The surface this binder covered on its target, a NUDIX hydrolase from Cytophagia, ran from an N-terminal helix across several strands and their flanking loops, mixing hydrophobic patches with charged side chains. Nothing was tested at the bench: all structures and binding outcomes were computed.

Target sequence: MQSEEILQKFGNKLRVRVCGICIQDDKVLLVNLRHVTRTGDLWCPPGGGMQVGETAPETLIREFEEETGLKIEVGEFMFVNEFTGNSLHAVELFFRVTILGGVLRKGYDPELAQQVLEDVAFLSFEEIHRFQQEELHNLFRYCSSLDELLAIRGYYQLKI

Starting binder: SEEDEDASPEQLRAAVFELAEELAKEAVRRRRAESGSGSDEEEEEEAEEILDPLLQYLYLIVFQ

In silico complex, binder last:
């Protein structure tokens, strides 16, 4: 697929993504997406795009099982992060989630031709601080500690 | 043909990276045109600074 086809297929469309903030033993659950930055990988919360007819909690439950193997309960809504610019537009909804069951594992699907998920891990903020900002989801622009992460509320935007 | 539509993950990542680079450079040129001027070196440095946030969201949109 060439750059023109990517822009035609995904550009100038509003996308809603849903992300889950999952905490265990003072660590944040993150997934590692391979080769998505100039410097390497991207660590971000589990989540993904909402589908027509699927609610935000349903999206999170599906994405968490696919990416991490965990069964979750979706808790309180936290915040919105909106990205707009350069023919791209995404709205990201962040929810607290808690683990109901399952065994943490790297997600896979033998039929998934575009598998980019490299790893899943619970990371402390001490570990998170060792990464470059480019290797972390942009939400980490809004917090530098677990307490600050859990206190994020409201509406944020990143324009470029 | 339909085979071109089923690019490998590596091909798709490369195309996403190229698109993000083009979009970042265009965004900087647009901002500088509105403000009146800037050097080519400053434009390229500014584009490098916004590339990673742009690439992150383009990637998330395409692959998620």
């Amino acid at each position: 697929m060439q750059s023109e086809e990517i822009l035609q297929k995904f550009g100038n469309k509003l996308r809603v993504r849903v992300c889950g903030i999952c905490i265990q033993d003072d660590k944040v659950l993150l997934v590692n997406l391979r080769h998505v930055t100039r410097t390497g990988d991207l660590w971000c919360p589990p989540g993904g795009g909402m589908q027509v007819g699927e609610t935000a909690p349903e999206t999170l439950i599906r994405e968490f099982e696919e990416e991490t193997g965990l069964k979750i309960e979706v808790g309180e809504f936290m915040f919105v992060n909106e990205f707009t610019g350069n023919s791209l537009h995404a709205v990201e909804l962040f929810f607290r989630v808690t683990i109901l069951g399952g065994v943490l594992r790297k997600g896979y699907d033998p039929e998934l031709a575009q598998q980019v998920l490299e790893d899943v891990a619970f990371l402390s903020f001490e570990e998170i601080h060792r990464f470059q900002q480019e290797e972390l989801h942009n939400l980490f622009r809004y917090c530098s500690s677990l307490d600050e992460l859990l206190a994020i509320r409201g509406y944020y935007q990143l324009k470029i | 043909s339909e085979e071109d539509e089923d690019a490998s993950p590596e091909q798709l990542r490369a195309a996403v990276f190229e698109l993000a680079e083009e979009l970042a450079k265009e965004a900087v040129r647009r901002r500088r045109a509105e403000s009146g001027s800037g050097s080519d070196e400053e434009e390229e440095e500014e584009a490098e600074e916004i590339l990673d946030p742009l690439l992150q969201y383009l990637y998330l949109i395409v692959f998620q």

The binder had two helices and ended at residue 64. In each round, a script made swaps in the incumbent, the best design so far.

## Round 1: Positions 16, 54, 55 and 56

Val16 to Leu, Leu54 to Arg, Leu55 to Ala and Gln56 to Leu left the design far behind in the prediction, with no reliable placement. In the starting binder, Gln56 hydrogen-bonded to target Leu136 and Asn138, which a leucine side chain cannot do. Leu54 and Leu55 had supplied hydrophobic contacts, so several losses may have combined.

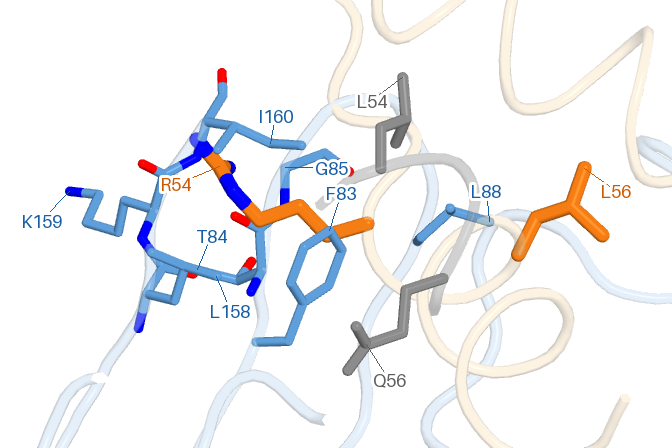
Gln56 to Leu and Leu54 to Arg, overlaid on the incumbent's pose near target Phe83, Leu88 and Ile160, with old side chains gray, new ones orange and target residues blue. These views use one predicted model apiece and draw its polar contacts as dashes; some don't hold up in repeat predictions, and the text doesn't count them.

## Round 2: Positions 19, 61 and 64

Leu19 to Asn, Ile61 to Glu and Gln64 to Glu gave a poorer predicted binder, whose position was uncertain. Leu19 had rested against target Ile6 and Leu7, an unpromising setting for polar asparagine, though that swap was not isolated.

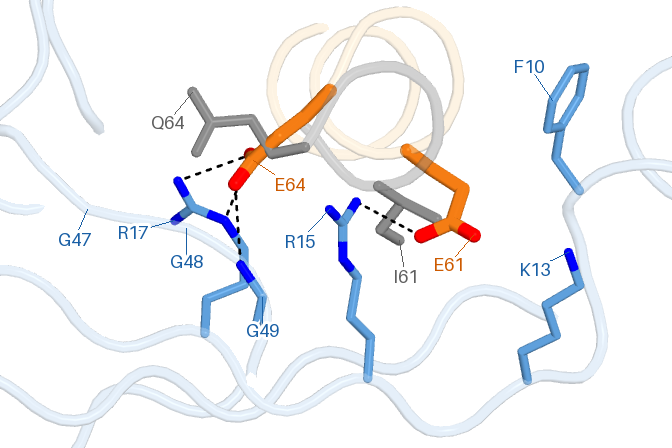
Gln64 to Glu and Ile61 to Glu near target Phe10, Arg15 and Arg17.

## Round 3: Positions 27, 53, 57 and 61

With Ala27 to Thr, Pro53 to Leu, Tyr57 to Asn and Ile61 to Met, the modelled interface improved greatly, making this the incumbent. Thr27 gained a hydrogen bond to target Asn86, and removing proline may have steadied the second helix. Asn57 kept contact with target Phe83 but gave up tyrosine's hydrogen bonds, while Met61 retained isoleucine's partners. No single swap could claim the gain.

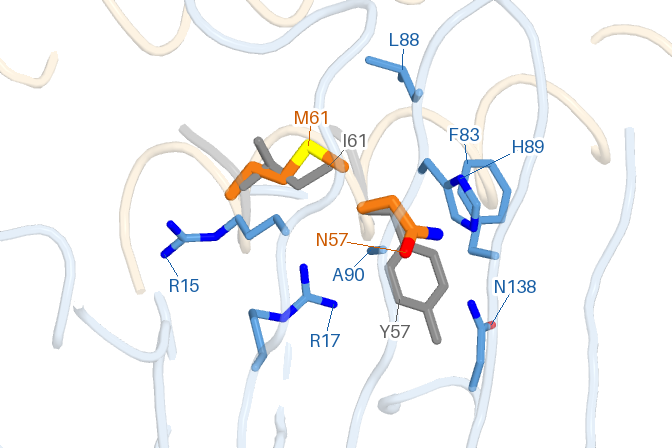
Ile61 to Met and Tyr57 to Asn near target Arg15, Phe83 and Leu88.

## Round 4: Positions 13, 52 and 53

Arg13 to Tyr, Asp52 to Tyr and Leu53 to Asp were computed to be unfavorable together. Asp53 formed a salt bridge with target Arg141, but Tyr52 lost the one to target Arg38. Binder Leu51 and Leu55 also left that arginine, perhaps outweighing the gain.

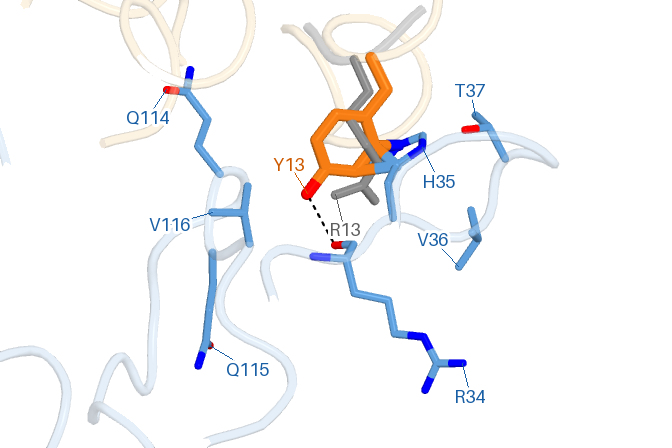
Arg13 to Tyr near target His35 and Val116.

## Round 5: Positions 10, 48, 52 and 59

Glu10 to Arg, Glu48 to Trp, Asp52 to Trp and Tyr59 to Leu left the prediction about level, and the incumbent stayed. The salt bridges to target Arg38 vanished, so they appeared dispensable here. Leu59 kept target Val36 and added target Leu42, possibly compensating.

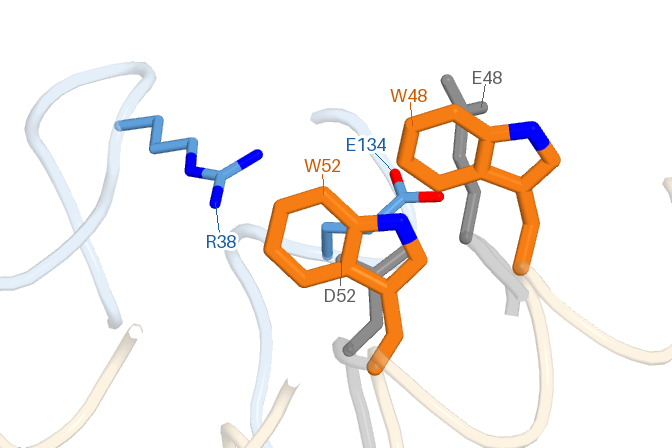
Asp52 to Trp and Glu48 to Trp beside target Arg38 and Glu134.

## Round 6: Positions 56, 57, 60 and 63

After Gln56 to Ala, Asn57 to Ser, Leu60 to Ile and Phe63 to Met, the modelled interface deteriorated sharply. Alanine lost glutamine's hydrogen bonds to target Leu136 and Asn138, and a new bond from Ser57 to Asn138 apparently could not make up for them. Ile60 also lost touch with target Leu42.

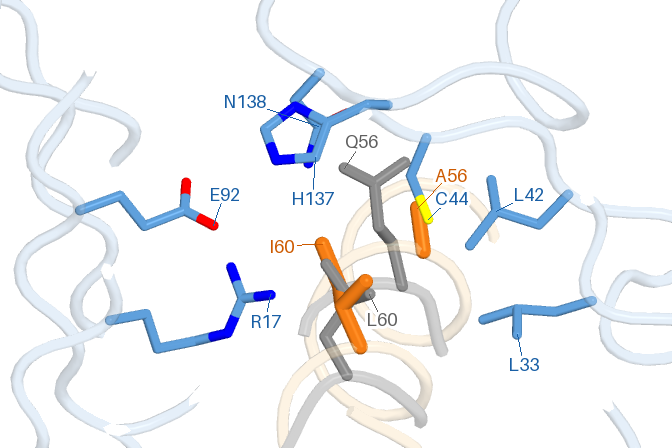
Leu60 to Ile and Gln56 to Ala near target Arg17, Leu42 and Asn138.

## Round 7: Positions 52, 53 and 55

Asp52 to Arg, Leu53 to Met and Leu55 to Thr came out behind in the prediction. Met53 settled against target Leu158 and Ile160, but Arg52 could not pair with target Arg38. The smaller Thr55 lost leucine's contact with target Thr37 and Arg38, plausibly loosening the hold on that loop.

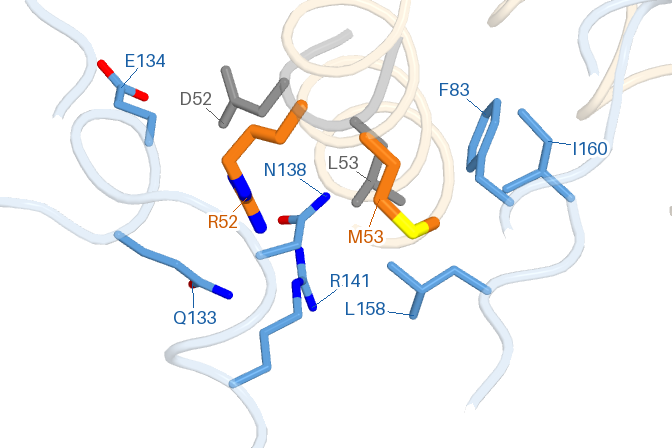
Leu53 to Met and Asp52 to Arg near target Glu134, Leu158 and Ile160.

## Round 8: Positions 10, 19 and 55

Glu10 to Asp, Leu19 to Met and Leu55 to Ile were far inferior by the score. Met19 lost target Ile6, and binder Met61 lost target Phe10, while Ile55 kept its partners. These modest changes did not explain so large a drop.

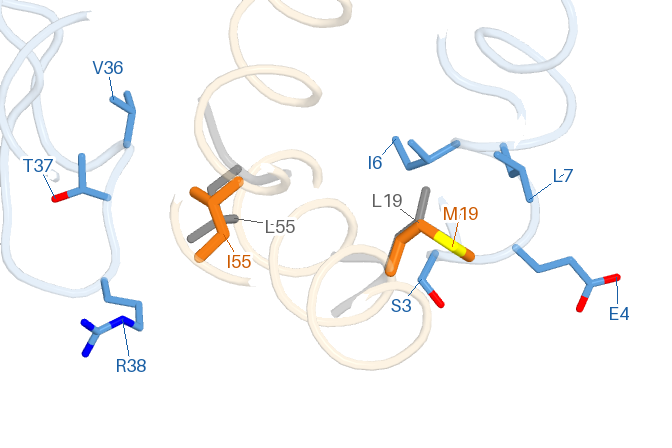
Leu19 to Met and Leu55 to Ile near target Ile6, Leu7, Thr37 and Arg38.

## Round 9: Positions 26, 50, 57 and 62

Glu26 to Asn, Ile50 to Leu, Asn57 to Leu and Val62 to Ser made a much poorer predicted binder that could not be placed with confidence. Val62 had lain against target Phe10, and small, polar serine would probably cover that ring less well.

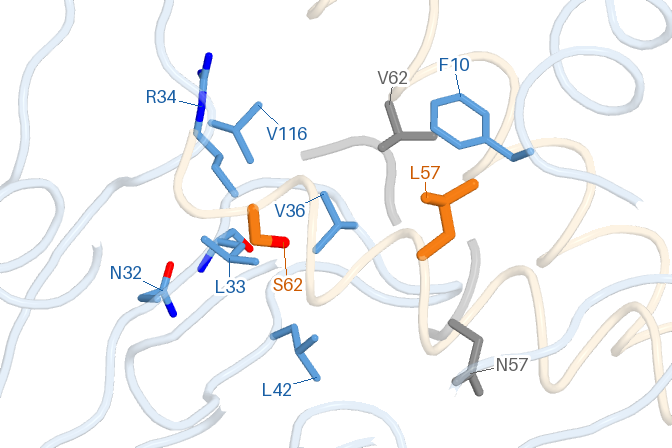
Asn57 to Leu and Val62 to Ser, overlaid on the incumbent's pose, with target Phe10, Leu33 and Leu42.

## Round 10: Positions 9, 22 and 48

Pro9 to Val, Glu22 to Arg and Glu48 to Tyr came out ahead in the prediction and were carried forward. Val9 traded target Leu112 for Gln114 and Gln115, and the charge reversal at 22 created a salt bridge with target Glu4. Tyr48 stayed against target Arg38 without glutamate's charge pairing. Any of these might have contributed.

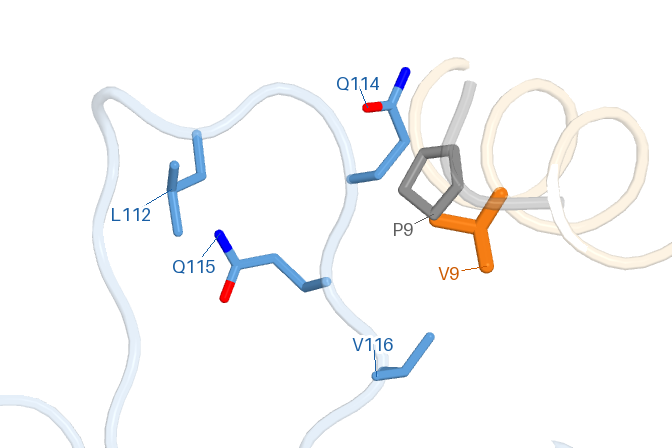
Pro9 to Val near target Leu112, Gln114 and Gln115.

## Round 11: Positions 31 and 63

Arg31 to Asn and Phe63 to Leu made little difference to the score and were not kept. Arg31 had only grazed the target. Leu63 preserved contact with target Val116 and exchanged Val36 for Ala113, suggesting that an aromatic ring was optional.

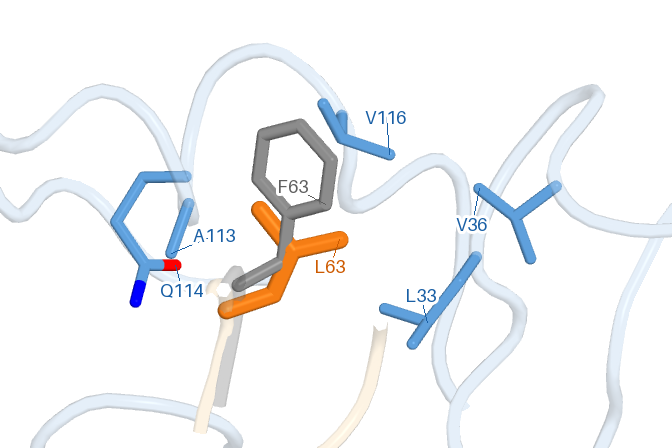
Phe63 to Leu near target Val36, Ala113 and Val116.

## Round 12: Positions 52 and 59

Asp52 to Glu and Tyr59 to Trp roughly tied with the incumbent in the prediction, so it stood. Glu52 lost the salt bridge to target Arg38 while remaining near the like-charged target Glu134. Trp59 added a hydrogen bond to target Val36's backbone and reached target Val116, perhaps balancing that loss.

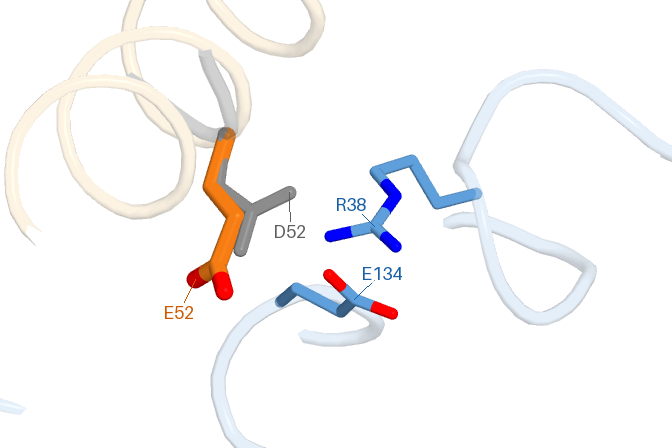
Asp52 to Glu beside target Arg38 and Glu134.

## Round 13: Positions 13, 18, 26 and 48

With Arg13 to Phe, Glu18 to Arg, Glu26 to Ala and Tyr48 to Met, the modelled interface deteriorated. Phe13 reached target Val36 and Val116 but forfeited hydrogen bonds to the backbone of target Arg34 and His35. Arg18 lost the bond to target Ser3, and Met48 only brushed target Arg38. The added hydrophobic contact seemingly did not repay these losses.

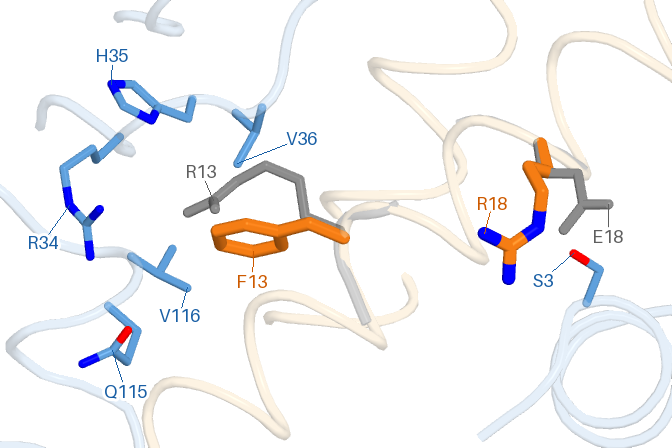
Arg13 to Phe and Glu18 to Arg near target Ser3, Arg34 and His35.

## Round 14: Positions 31 and 59

Arg31 to Glu and Tyr59 to Asp were computed to be strongly unfavorable, leaving no dependable pose. Position 31 was peripheral and had tolerated asparagine. The likelier cause was Asp59, a short, charged side chain where larger, nonpolar surfaces had met target Val36.

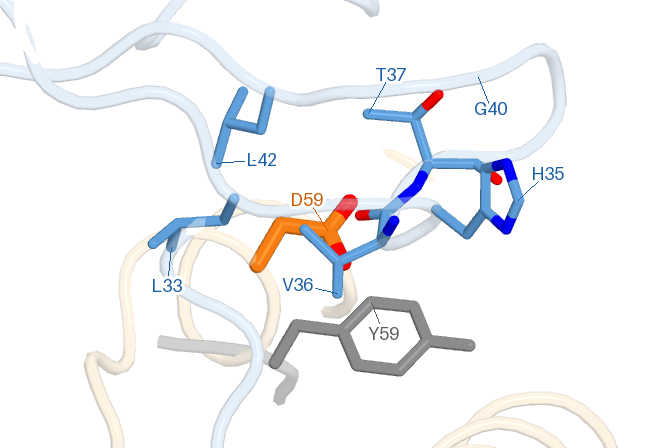
Tyr59 to Asp, overlaid on the incumbent's pose near target Leu33, Val36 and Leu42.

## Round 15: Positions 18, 23, 57 and 64

Glu18 to His, Leu23 to Phe, Asn57 to Met and Gln64 to Leu were inferior by the score. Phe23 gained target Leu88, but His18 lost the bond to target Ser3. Leu64 touched target Leu33 at the probable cost of glutamine's hydrogen bonds to target Arg17, Gly47 and Glu67.

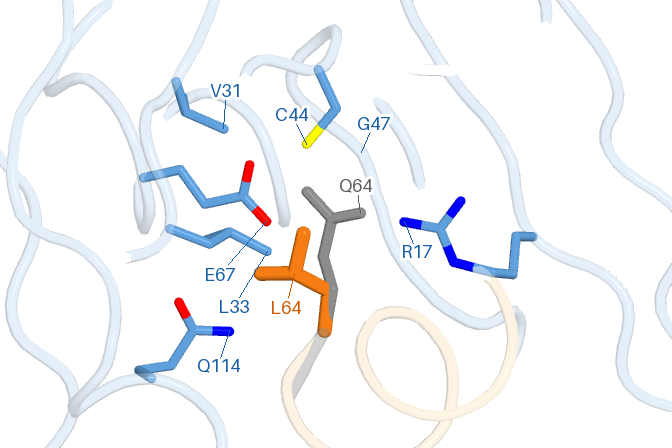
Gln64 to Leu near target Arg17, Leu33, Gly47 and Glu67.

## Round 16: Positions 12 and 61

Leu12 to Gln and Met61 to Glu left the modelled interface about as good as before, without displacing the incumbent. Gln12 only skimmed target Met1 and Ile6, while Glu61 kept target Phe10 and formed a salt bridge with target Arg15. Glutamate at 61 was therefore probably not the main trouble in round 2.

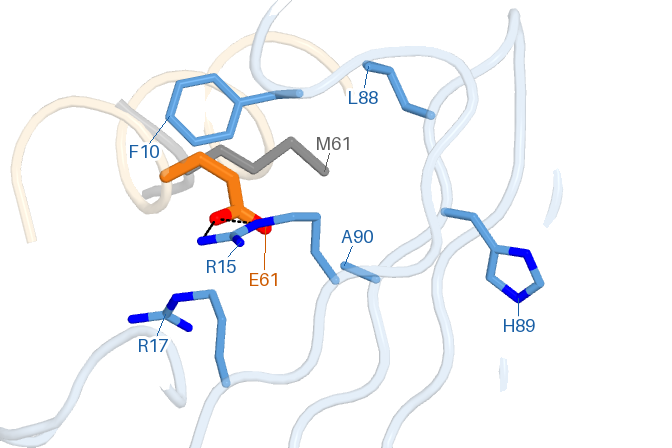
Met61 to Glu near target Phe10, Arg15 and Arg17.

## Round 17: Positions 59 and 64

Tyr59 to Met and Gln64 to Lys produced a better predicted binder, which became the incumbent. Met59 maintained contact with target Val36. Lys64 lay along target Leu33 and Cys44, hydrogen-bonded to the backbone of target Gly47 and Gly49, and formed a salt bridge with target Glu67. Its long chain and charged tip plausibly suited this mixed pocket, though the swaps were not separated.

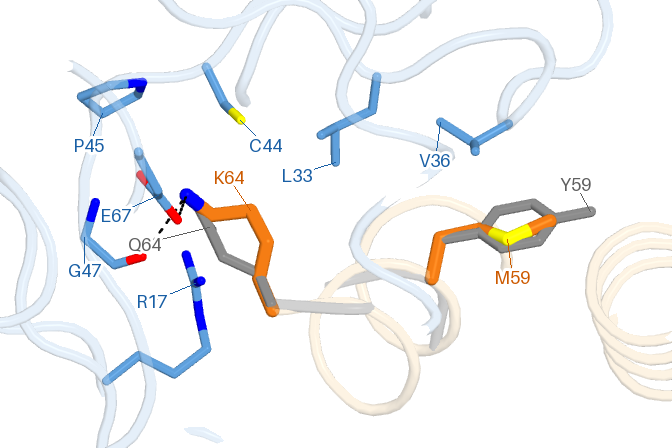
Gln64 to Lys and Tyr59 to Met near target Val36, Cys44, Gly47 and Glu67.

## Round 18: Positions 48, 54 and 63

Tyr48 to Lys, Leu54 to Ala and Phe63 to Glu fell behind in the prediction. Lys48 put positive charge beside target Arg38, Ala54 scarcely reached target Ile160, and Glu63 lost target Ala113 and Val116. Each could have cost something.

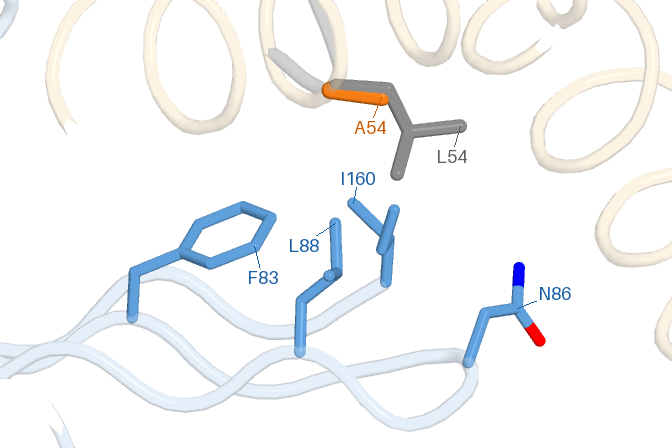
Leu54 to Ala near target Phe83, Asn86 and Ile160.

## What the target wants

The best design came from round 17, included the swaps from rounds 3 and 10, and was a far better predicted binder than the start.

Final binder: SEEDEDASVEQLRAAVFELAERLAKETVRRRRAESGSGSDEEEEEEAYEILDLLLQNLMLMVFK

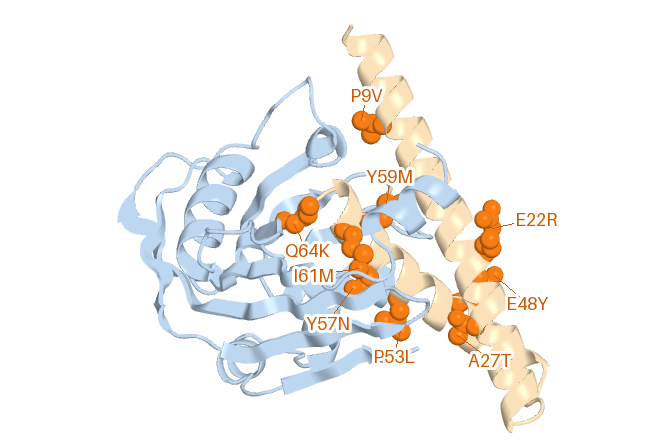
The final complex, with the target pale blue, the binder pale orange and side chains changed from the start as orange spheres.

The predictions favored an interface carried mainly by the binder's second helix and tail, with Gln56 bonding to target Leu136 and Asn138 and Lys64 pairing with target Glu67. Around these, they favored hydrophobic side chains: leucines at 54, 55 and 60, valine at 62, methionine or another sizeable nonpolar residue at 59, and phenylalanine or leucine at 63. Position 61 accepted methionine or glutamate. On the first helix, the preferred designs had Leu19 against the target's N-terminal helix and hydrogen bonds from Arg13, Glu18 and Thr27.

Because swaps came in groups, the cautions are inferences too. The predictions argued against replacing Gln56 or Leu55, placing acids at 59 or 63, shrinking the side chains at 54 or 62, and bringing positive charge toward target Arg38 from 48 or 52.